The target was the transcriptional regulator MraZ from Clostridia.

Target sequence: MFLGEFIHSTDAKGRVFIPAKFREALGENFVVTRSVDHCLCVYPLSEWEKFTAKLDALPMVQARDVRRFFYSAASDASLDSQGRVLIPQVLRDYAKLEKDTVVIGVNSYIEIWAQSAWEAKKASEDAQSIENLMIALES

Starting minibinder: NVLMALVLIPDSALSYVMHTLAAKKGLDVEGKSDSEVKELIAENLELFEDLTETLFRIARAVQAEEQRQERERQRSRRGSRSHQ

In silico complex, binder last:
């Protein structure tokens, strides 16, 4: 269970500090992959298994590109002795990670954002309730 | 594509969203399982292209609401533990 926003940094080697609050639930080994929002997702192994079960339950032919999107970018990862994770260059490029980084909890998993991208994301989102969005879908 | 958005919708809302989406486009969803409705949507992807961005917004909104509810639960639990 991961909650909150934490401003951290990505170092020159591509290591991102994971908030101490998150480390126990994340475990020793976990998975990093990309998000459609151009950030990174960090899954504890148990949550990764649940996510892959969802991907594998999609219709095989029609969802091939969806599975490829997440699986081809997925990387096994672990924390170092200081609580940092090394993010592969390809994923750092995808998320455009910069020195100023935001690590956020999304209940079952963690997201890693460039700070500028996170601030732009928050600025662009309208405050809409789920009820209003569902009403729009239904109409 | 719409399947990408559907995989991102939390389980708490997924069944309702899929059935509503398919019914909106005139597909027969009565009595069908979630798996059957996913197949219907996948067989008719072009019908849902206009709703894909709305579905991504729904996924984000449900995620945000779950985070809000969990913060409230955590605040309650910490308050209770403080009394112990």
């Amino acid at each position: 269970m991961f909650l909150g926003e934490f401003i951290h940094s990505t170092d020159a080697k591509g290591r991102v500090f994971i908030p101490a609050k998150f480390r126990e639930a994340l475990g020793e080994n976990f998975v990093v992959t990309r998000s459609v929002d151009h950030c990174l997702c960090v899954y504890p192994l148990s949550e990764w298994e649940k996510f892959t079960a969802k991907l594998d339950a999609l219709p095989m032919v029609q969802a091939r590109d969806v599975r490829r999107f997440f699986y081809s970018a997925a990387s096994d990862a672990s924390l170092d002795s200081q609580g940092r994770v090394l993010i592969p260059q390809v994923l750092r490029d995808y998320a455009k990670l910069e020195k100023d980084t935001v690590v956020i909890g999304v209940n079952s998993y963690i997201e890693i954002w460039a700070q500028s991208a996170w601030e732009a994301k928050k600025a662009s989102e309208d405050a809409q309730s789920i009820e209003n969005l569902m009403i729009a879908l239904e109409s | 594509n719409v399947l990408m958005a559907l995989v991102l919708i939390p389980d708490s809302a997924l069944s309702y969203v899929m059935h509503t989406l398919a019914a909106k486009k005139g597909l027969d969803v009565e009595g069908k399982s979630d798996s059957e409705v996913k197949e219907l949507i996948a067989e008719n992807l072009e019908l849902f292209e206009d709703l894909t961005e709305t579905l991504f917004r729904i996924a984000r909104a449900v995620q945000a609401e779950e985070q809000r509810q969990e913060r409230e639960r955590q605040r309650s639990r910490r308050g209770s533990r403080s009394h112990q």

Nothing here was measured in a lab: all structures and effects on binding were predicted by a model.

## Mutant 1: positions 16, 38 and 65

The first mutant of the binder had glutamine in place of Tyr16, arginine in place of Lys38 and valine in place of Glu65. Tyr16 had rested on the target's Met134 and hydrogen-bonded to its Glu138, Lys38 had grazed its Ala57 and Pro59, and Glu65 had touched its Ile130.

Computed binding went down. The mutant could not be placed reliably, though losing tyrosine's pairing of a ring and a hydroxyl may have contributed.

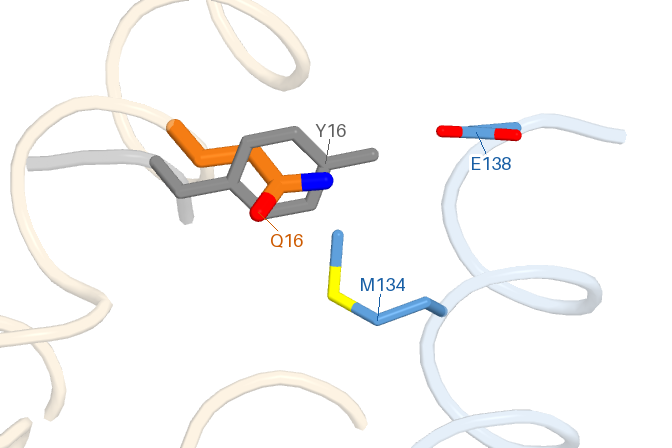
Glutamine in place of Tyr16 near Met134 and Glu138, with the old side chain gray, the new one orange and target residues blue. Throughout, dashed lines are the polar contacts of just the one model drawn; the description keeps to bonds found in a majority of the models.

## Mutant 2: positions 3, 42 and 70

Next came phenylalanine in place of Leu3, valine in place of Ala42 and leucine in place of Glu70. On the target, these had touched Gln62 and Ala63, Pro59 and Gln62, and Met1 and Leu3, respectively.

The trio was predicted to diminish binding. With the pose uncertain, no mutation could be singled out.

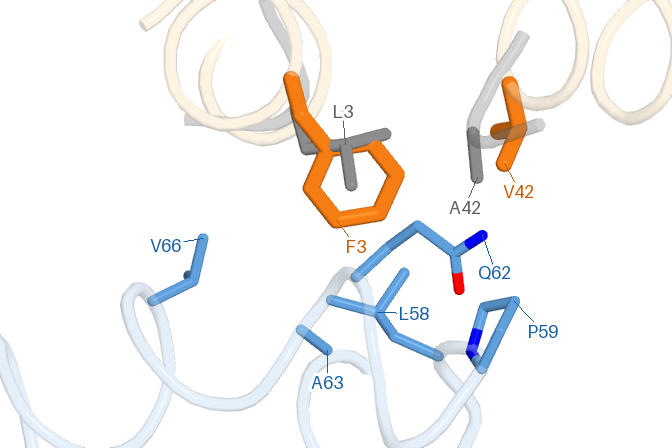
Phenylalanine in place of Leu3 and valine in place of Ala42, near the target's Pro59, Gln62 and Ala63.

## Mutant 3: positions 43, 51 and 62

This mutant carried methionine in place of Glu43, isoleucine in place of Leu51 and phenylalanine in place of Val62. The old residues had brushed the target's Gln62 and leaned on its Leu137 and Ile130, respectively.

The set was predicted to be deleterious. No dependable pose emerged, although a ring may have been too bulky for valine's spot.

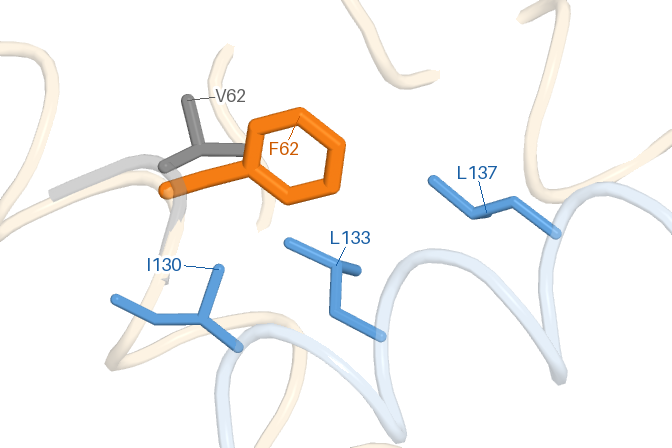
Phenylalanine in place of Val62, near the target's Ile130, Leu133 and Leu137.

## Mutant 4: positions 3, 51 and 54

Phenylalanine in place of Leu3 returned, now with histidine in place of Leu51 and leucine in place of Thr54. Leu3 had met the target's Gln62 and Ala63, Leu51 its Leu137, and Thr54, only faintly, its Leu133.

Computed binding went up, and this became the parent sequence. Phe3 reached the target's Leu58, Pro59 and Ala63, and Leu54 covered its Ala136 and Leu137, while His51 made no lasting contact. Larger nonpolar side chains plausibly buried both patches better, but neither was tested alone, and Phe3 had also appeared in mutant 2.

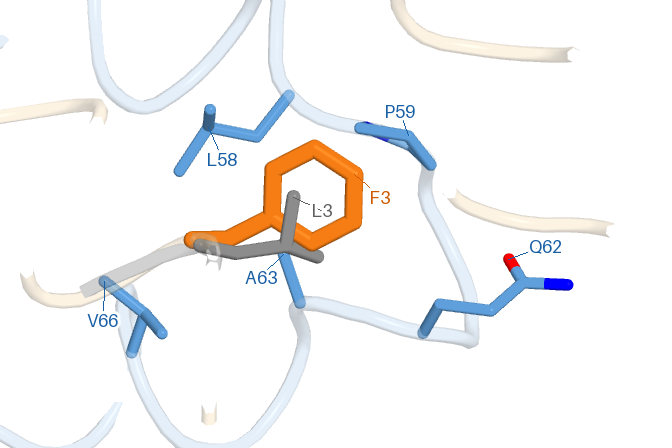
Phenylalanine in place of Leu3, near the target's Leu58, Pro59 and Ala63.

## Mutant 5: positions 39 and 50

Here the binder had aspartate in place of Glu39, which had skimmed the target's Pro59, and glutamate in place of Asp50, which had no regular partner.

Although both kept their charge, the pair was predicted to diminish binding. The pose was unreliable, and the old contacts offered no explanation.

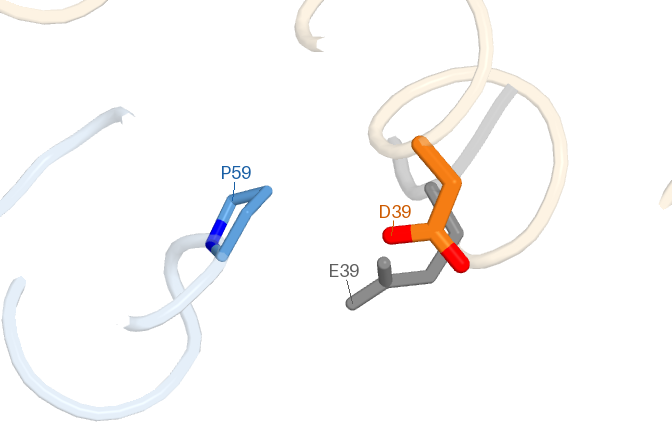
Aspartate in place of Glu39, near the target's Pro59.

## Mutant 6: positions 16 and 60

The mutations were histidine in place of Tyr16 and lysine in place of Arg60. Tyr16 had engaged the target's Met134 and Glu138, while Arg60 had formed a salt bridge with its Asp37, close to the like-charged Lys121.

Computed binding fell. Lys60 bridged to the target's Asp37 and Glu111, but His16 hardly reached Met134 or Glu138. As with glutamine earlier, the replacement may have been too short to do tyrosine's job.

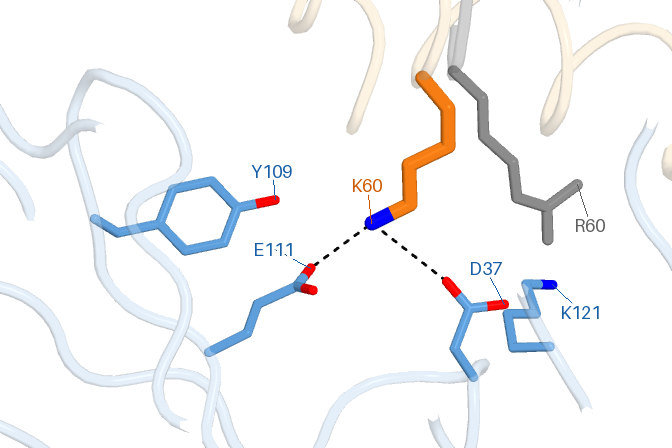
Lysine in place of Arg60, near the target's Asp37, Glu111 and Lys121.

## Mutant 7: positions 4, 60 and 71

This mutant combined phenylalanine in place of Met4, lysine in place of Arg60 and histidine in place of Arg71. Met4 had nestled among the target's Val36, Val66, Phe69 and Phe70, Arg60 had paired with its Asp37, and Arg71 had touched its Leu3.

The combination was predicted to be strongly deleterious and gave no trustworthy pose. A rigid ring may not have fitted where flexible methionine did.

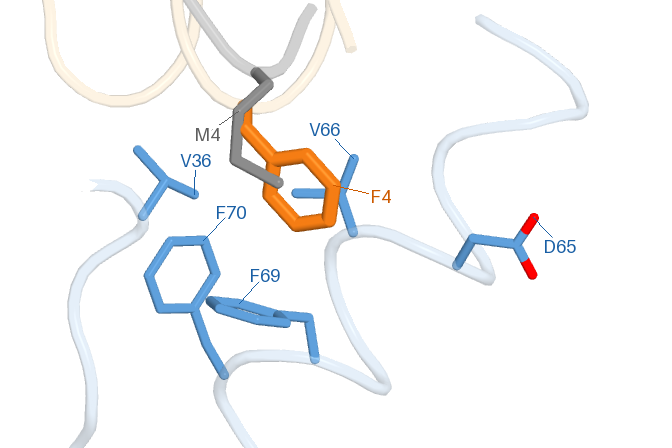
Phenylalanine in place of Met4, near the target's Val36, Val66, Phe69 and Phe70.

## Mutant 8: positions 14, 43 and 47

Next were glutamine in place of Leu14, asparagine in place of Glu43 and lysine in place of Leu47. None of the old residues had consistently touched the target.

These were predicted to boost binding and joined the parent sequence. Gln14 and Asn43 only grazed the target's Lys54 and Gln62, and Lys47 stayed clear. Elsewhere, the binder's Gln63 gained contact with the target's Val106 and a hydrogen bond to its Tyr109. Any benefit was probably indirect, perhaps from making leucines outside the interface polar.

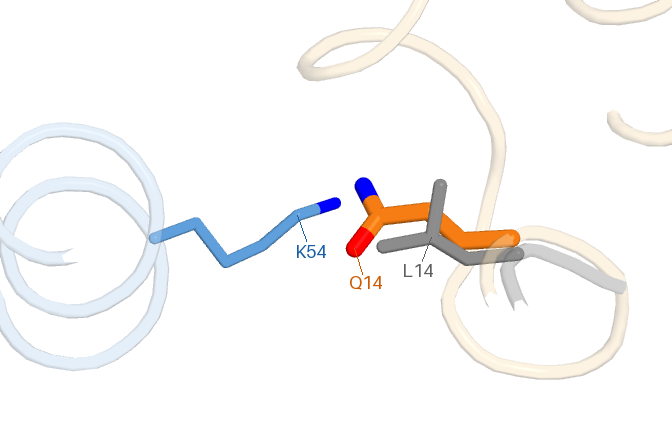
Glutamine in place of Leu14, near the target's Lys54.

## Mutant 9: positions 4 and 17

The binder received tyrosine in place of both Met4 and Val17. Met4 had occupied the target's pocket around Val36 and Phe70, and Val17 had lain against its Met134 and Leu137.

Computed binding dropped sharply. Tyr4 hydrogen-bonded to the backbone of the target's Asp65 but lost Phe70. Tyr17 met the target's Ile130 instead of valine's partners, and the binder's Tyr16 lost its hold on Met134 and Glu138. The added bulk probably disturbed both patches.

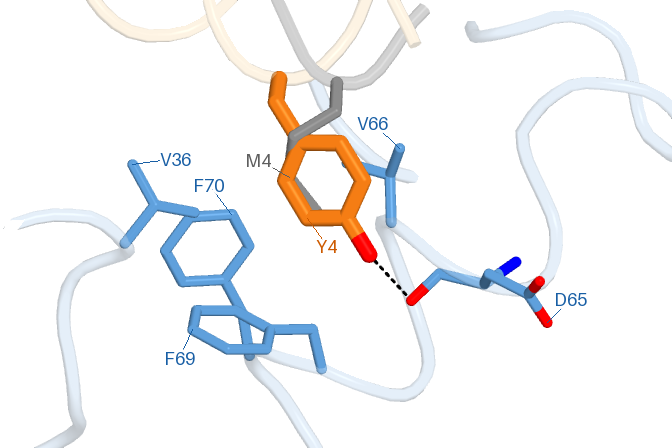
Tyrosine in place of Met4, near the target's Val36, Asp65, Phe69 and Phe70.

## Mutant 10: positions 20 and 58

This mutant had isoleucine in place of Thr20 and leucine in place of Ile58. Both old residues had touched the target's Leu137, with Thr20 also meeting its Glu138 and Ile58 its Leu133.

The pair was predicted to diminish binding. Both new residues lost Leu137, as did the binder's Val17, and its Lys24 lost a hydrogen bond to the backbone of the target's Ala136. The binder's His51 and Leu55 picked up Leu137, but the rearranged fit was apparently poorer.

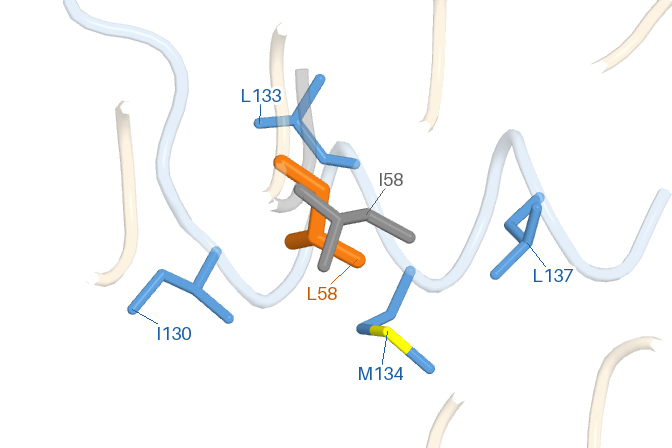
Leucine in place of Ile58, near the target's Ile130, Leu133, Met134 and Leu137.

## Mutant 11: positions 4, 54 and 74

The mutations were isoleucine in place of Met4, threonine in place of Leu54 and arginine in place of Gln74. Met4 had filled the target's nonpolar pocket, Leu54 had covered its Ala136 and Leu137, and Gln74 had brushed its Leu3.

Computed binding went far down, leaving the pose in doubt. Two nonpolar contacts had been altered at once, and either could have been responsible.

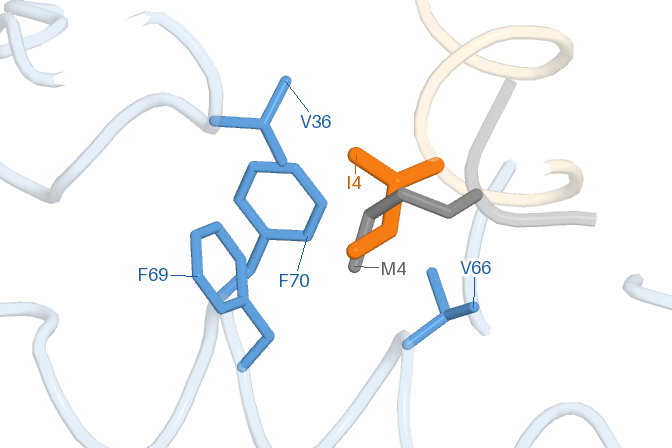
Isoleucine in place of Met4, near the target's Val36, Val66, Phe69 and Phe70.

## Mutant 12: positions 58 and 63

Here came valine in place of Ile58, which had pressed against the target's Leu133 and Leu137, and tryptophan in place of Gln63, which had touched its Val106 and hydrogen-bonded to its Tyr109.

The mutations were predicted to diminish binding greatly, and no reliable pose was found. Position 58 may have needed isoleucine's exact shape, or tryptophan may have crowded a site suited to a slim polar group.

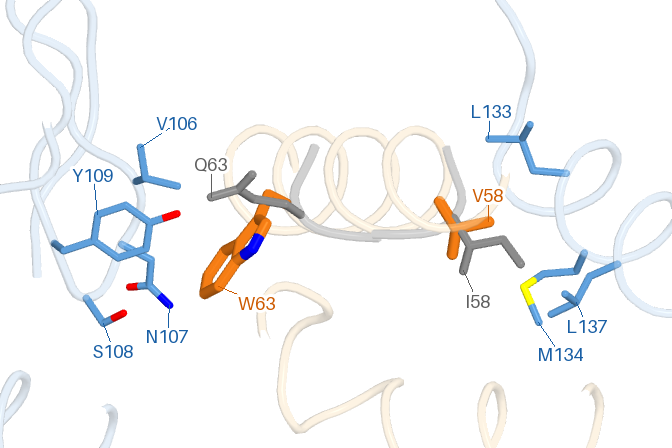
Tryptophan in place of Gln63 and valine in place of Ile58, near the target's Val106, Tyr109, Leu133 and Leu137.

## Mutant 13: positions 4 and 14

Isoleucine in place of Met4 was tried again, with phenylalanine in place of Gln14. Met4 had sat in the pocket by the target's Phe69 and Phe70, whereas Gln14 had only skimmed its Lys54.

This was predicted to be highly deleterious, with an uncertain pose. Branched and aromatic replacements for Met4 had now all accompanied large computed losses, suggesting a preference for an unbranched, flexible chain, though none was tested alone.

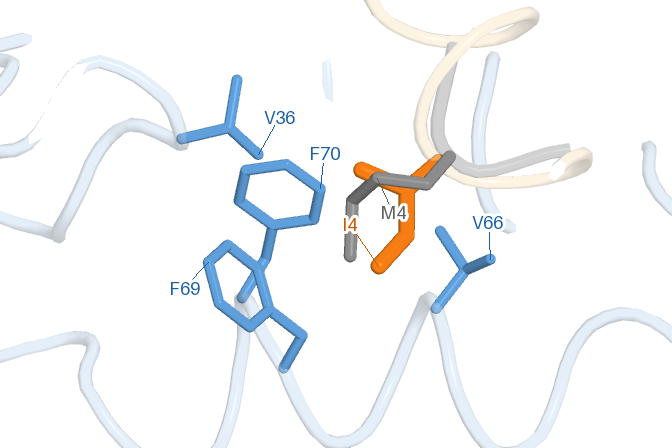
Isoleucine in place of Met4, beside the target's Val36, Val66, Phe69 and Phe70.

## Mutant 14: positions 3, 24 and 54

This mutant had leucine in place of Phe3, tyrosine in place of Lys24 and methionine in place of Leu54. Phe3 had lain on the target's Leu58, Pro59 and Ala63. Lys24 had hydrogen-bonded to the backbone of its Ala136 and Leu137, the residues Leu54 covered.

Computed binding fell steeply. The pose was unresolved, but losing lysine's amine, a good partner for carbonyls at a helix end, may have mattered.

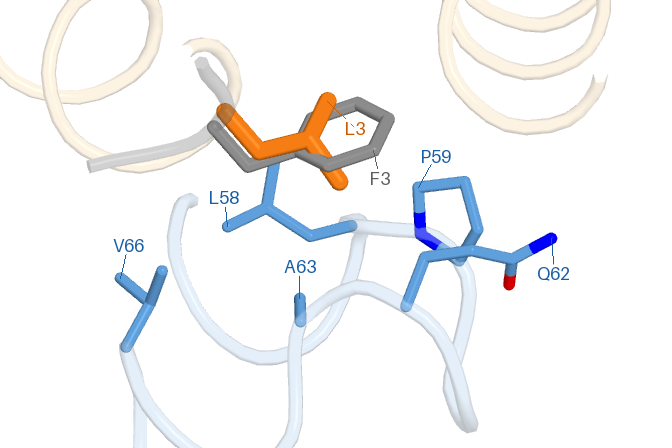
Leucine in place of Phe3, near the target's Leu58, Pro59 and Ala63.

## Mutant 15: positions 38 and 67

The binder took leucine in place of Lys38, which had touched the target's Pro59, and valine in place of Gln67, which had touched its Val106.

The pair was predicted to be beneficial and entered the parent sequence. Both new residues kept the same partners, while the binder's Glu70 lost the target's Met1. Nonpolar side chains probably suited proline and valine better than charged or polar ones had.

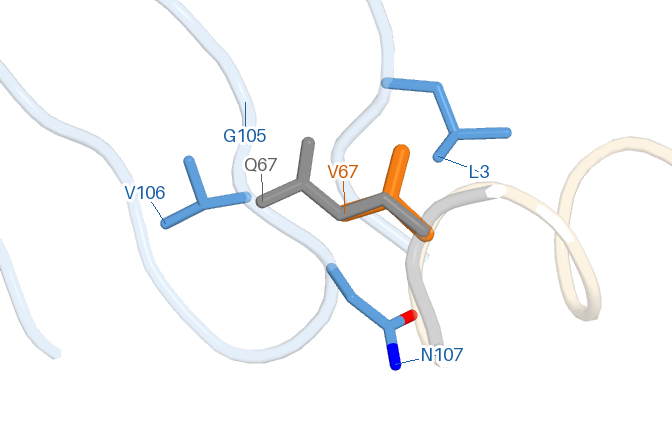
Valine in place of Gln67, near the target's Val106.

## Mutant 16: positions 38, 54 and 57

This mutant carried valine in place of Leu38, alanine in place of Leu54 and leucine in place of Arg57. Leu38 had met the target's Pro59 and Leu54 its Ala136 and Leu137, while Arg57 had touched its Leu133 and hydrogen-bonded to its Gln128.

The set was predicted to diminish binding severely and yielded no credible pose. Shorter side chains may have left gaps, and leucine could not supply arginine's hydrogen bond.

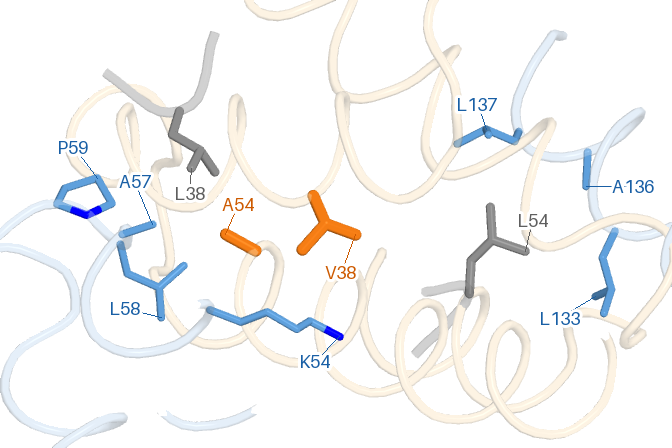
Valine in place of Leu38 and alanine in place of Leu54, laid onto the parent's pose near the target's Pro59, Ala136 and Leu137.

## What MraZ wants from a binder

The best design was mutant 15, which also carried the mutations of mutants 4 and 8. It had a confidently modelled interface and was predicted to bind far better than the start.

Final sequence: NVFMALVLIPDSAQSYVMHTLAAKKGLDVEGKSDSEVLELIANNLEKFEDHTELLFRIARAVQAEEVRQERERQRSRRGSRSHQ

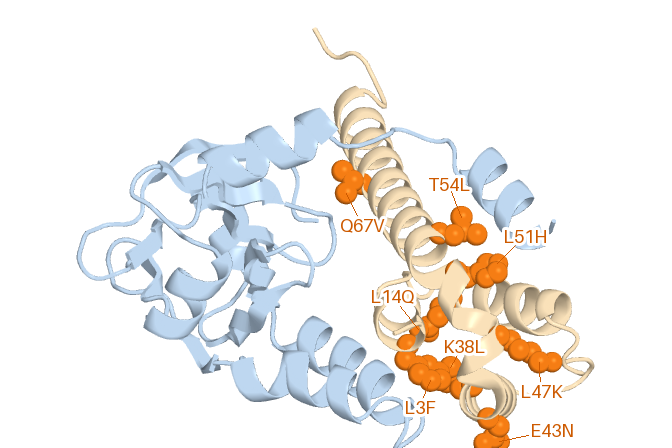
The final complex, with the target pale blue, the binder pale orange and side chains that differ from the start as orange spheres.

The predictions favored nonpolar side chains of the right shape: binder Met4 in the target's Val36, Val66, Phe69 and Phe70 pocket, Phe3 and Leu38 by its Pro59, and Val67 on its Val106. Around the target's Leu137, they favored the binder's Val17, Thr20, Leu54 and Ile58.

They also favored keeping the binder's polar links: Tyr16 to the target's Glu138, Lys24 to its backbone, Arg57 to its Gln128, Arg60 to its Asp37 and Gln63 to its Tyr109. They disfavored rings or branching at binder position 4, shorter residues at 16, and threonine, methionine or alanine at 54. Because mutations always came in groups, each of these preferences remained an inference.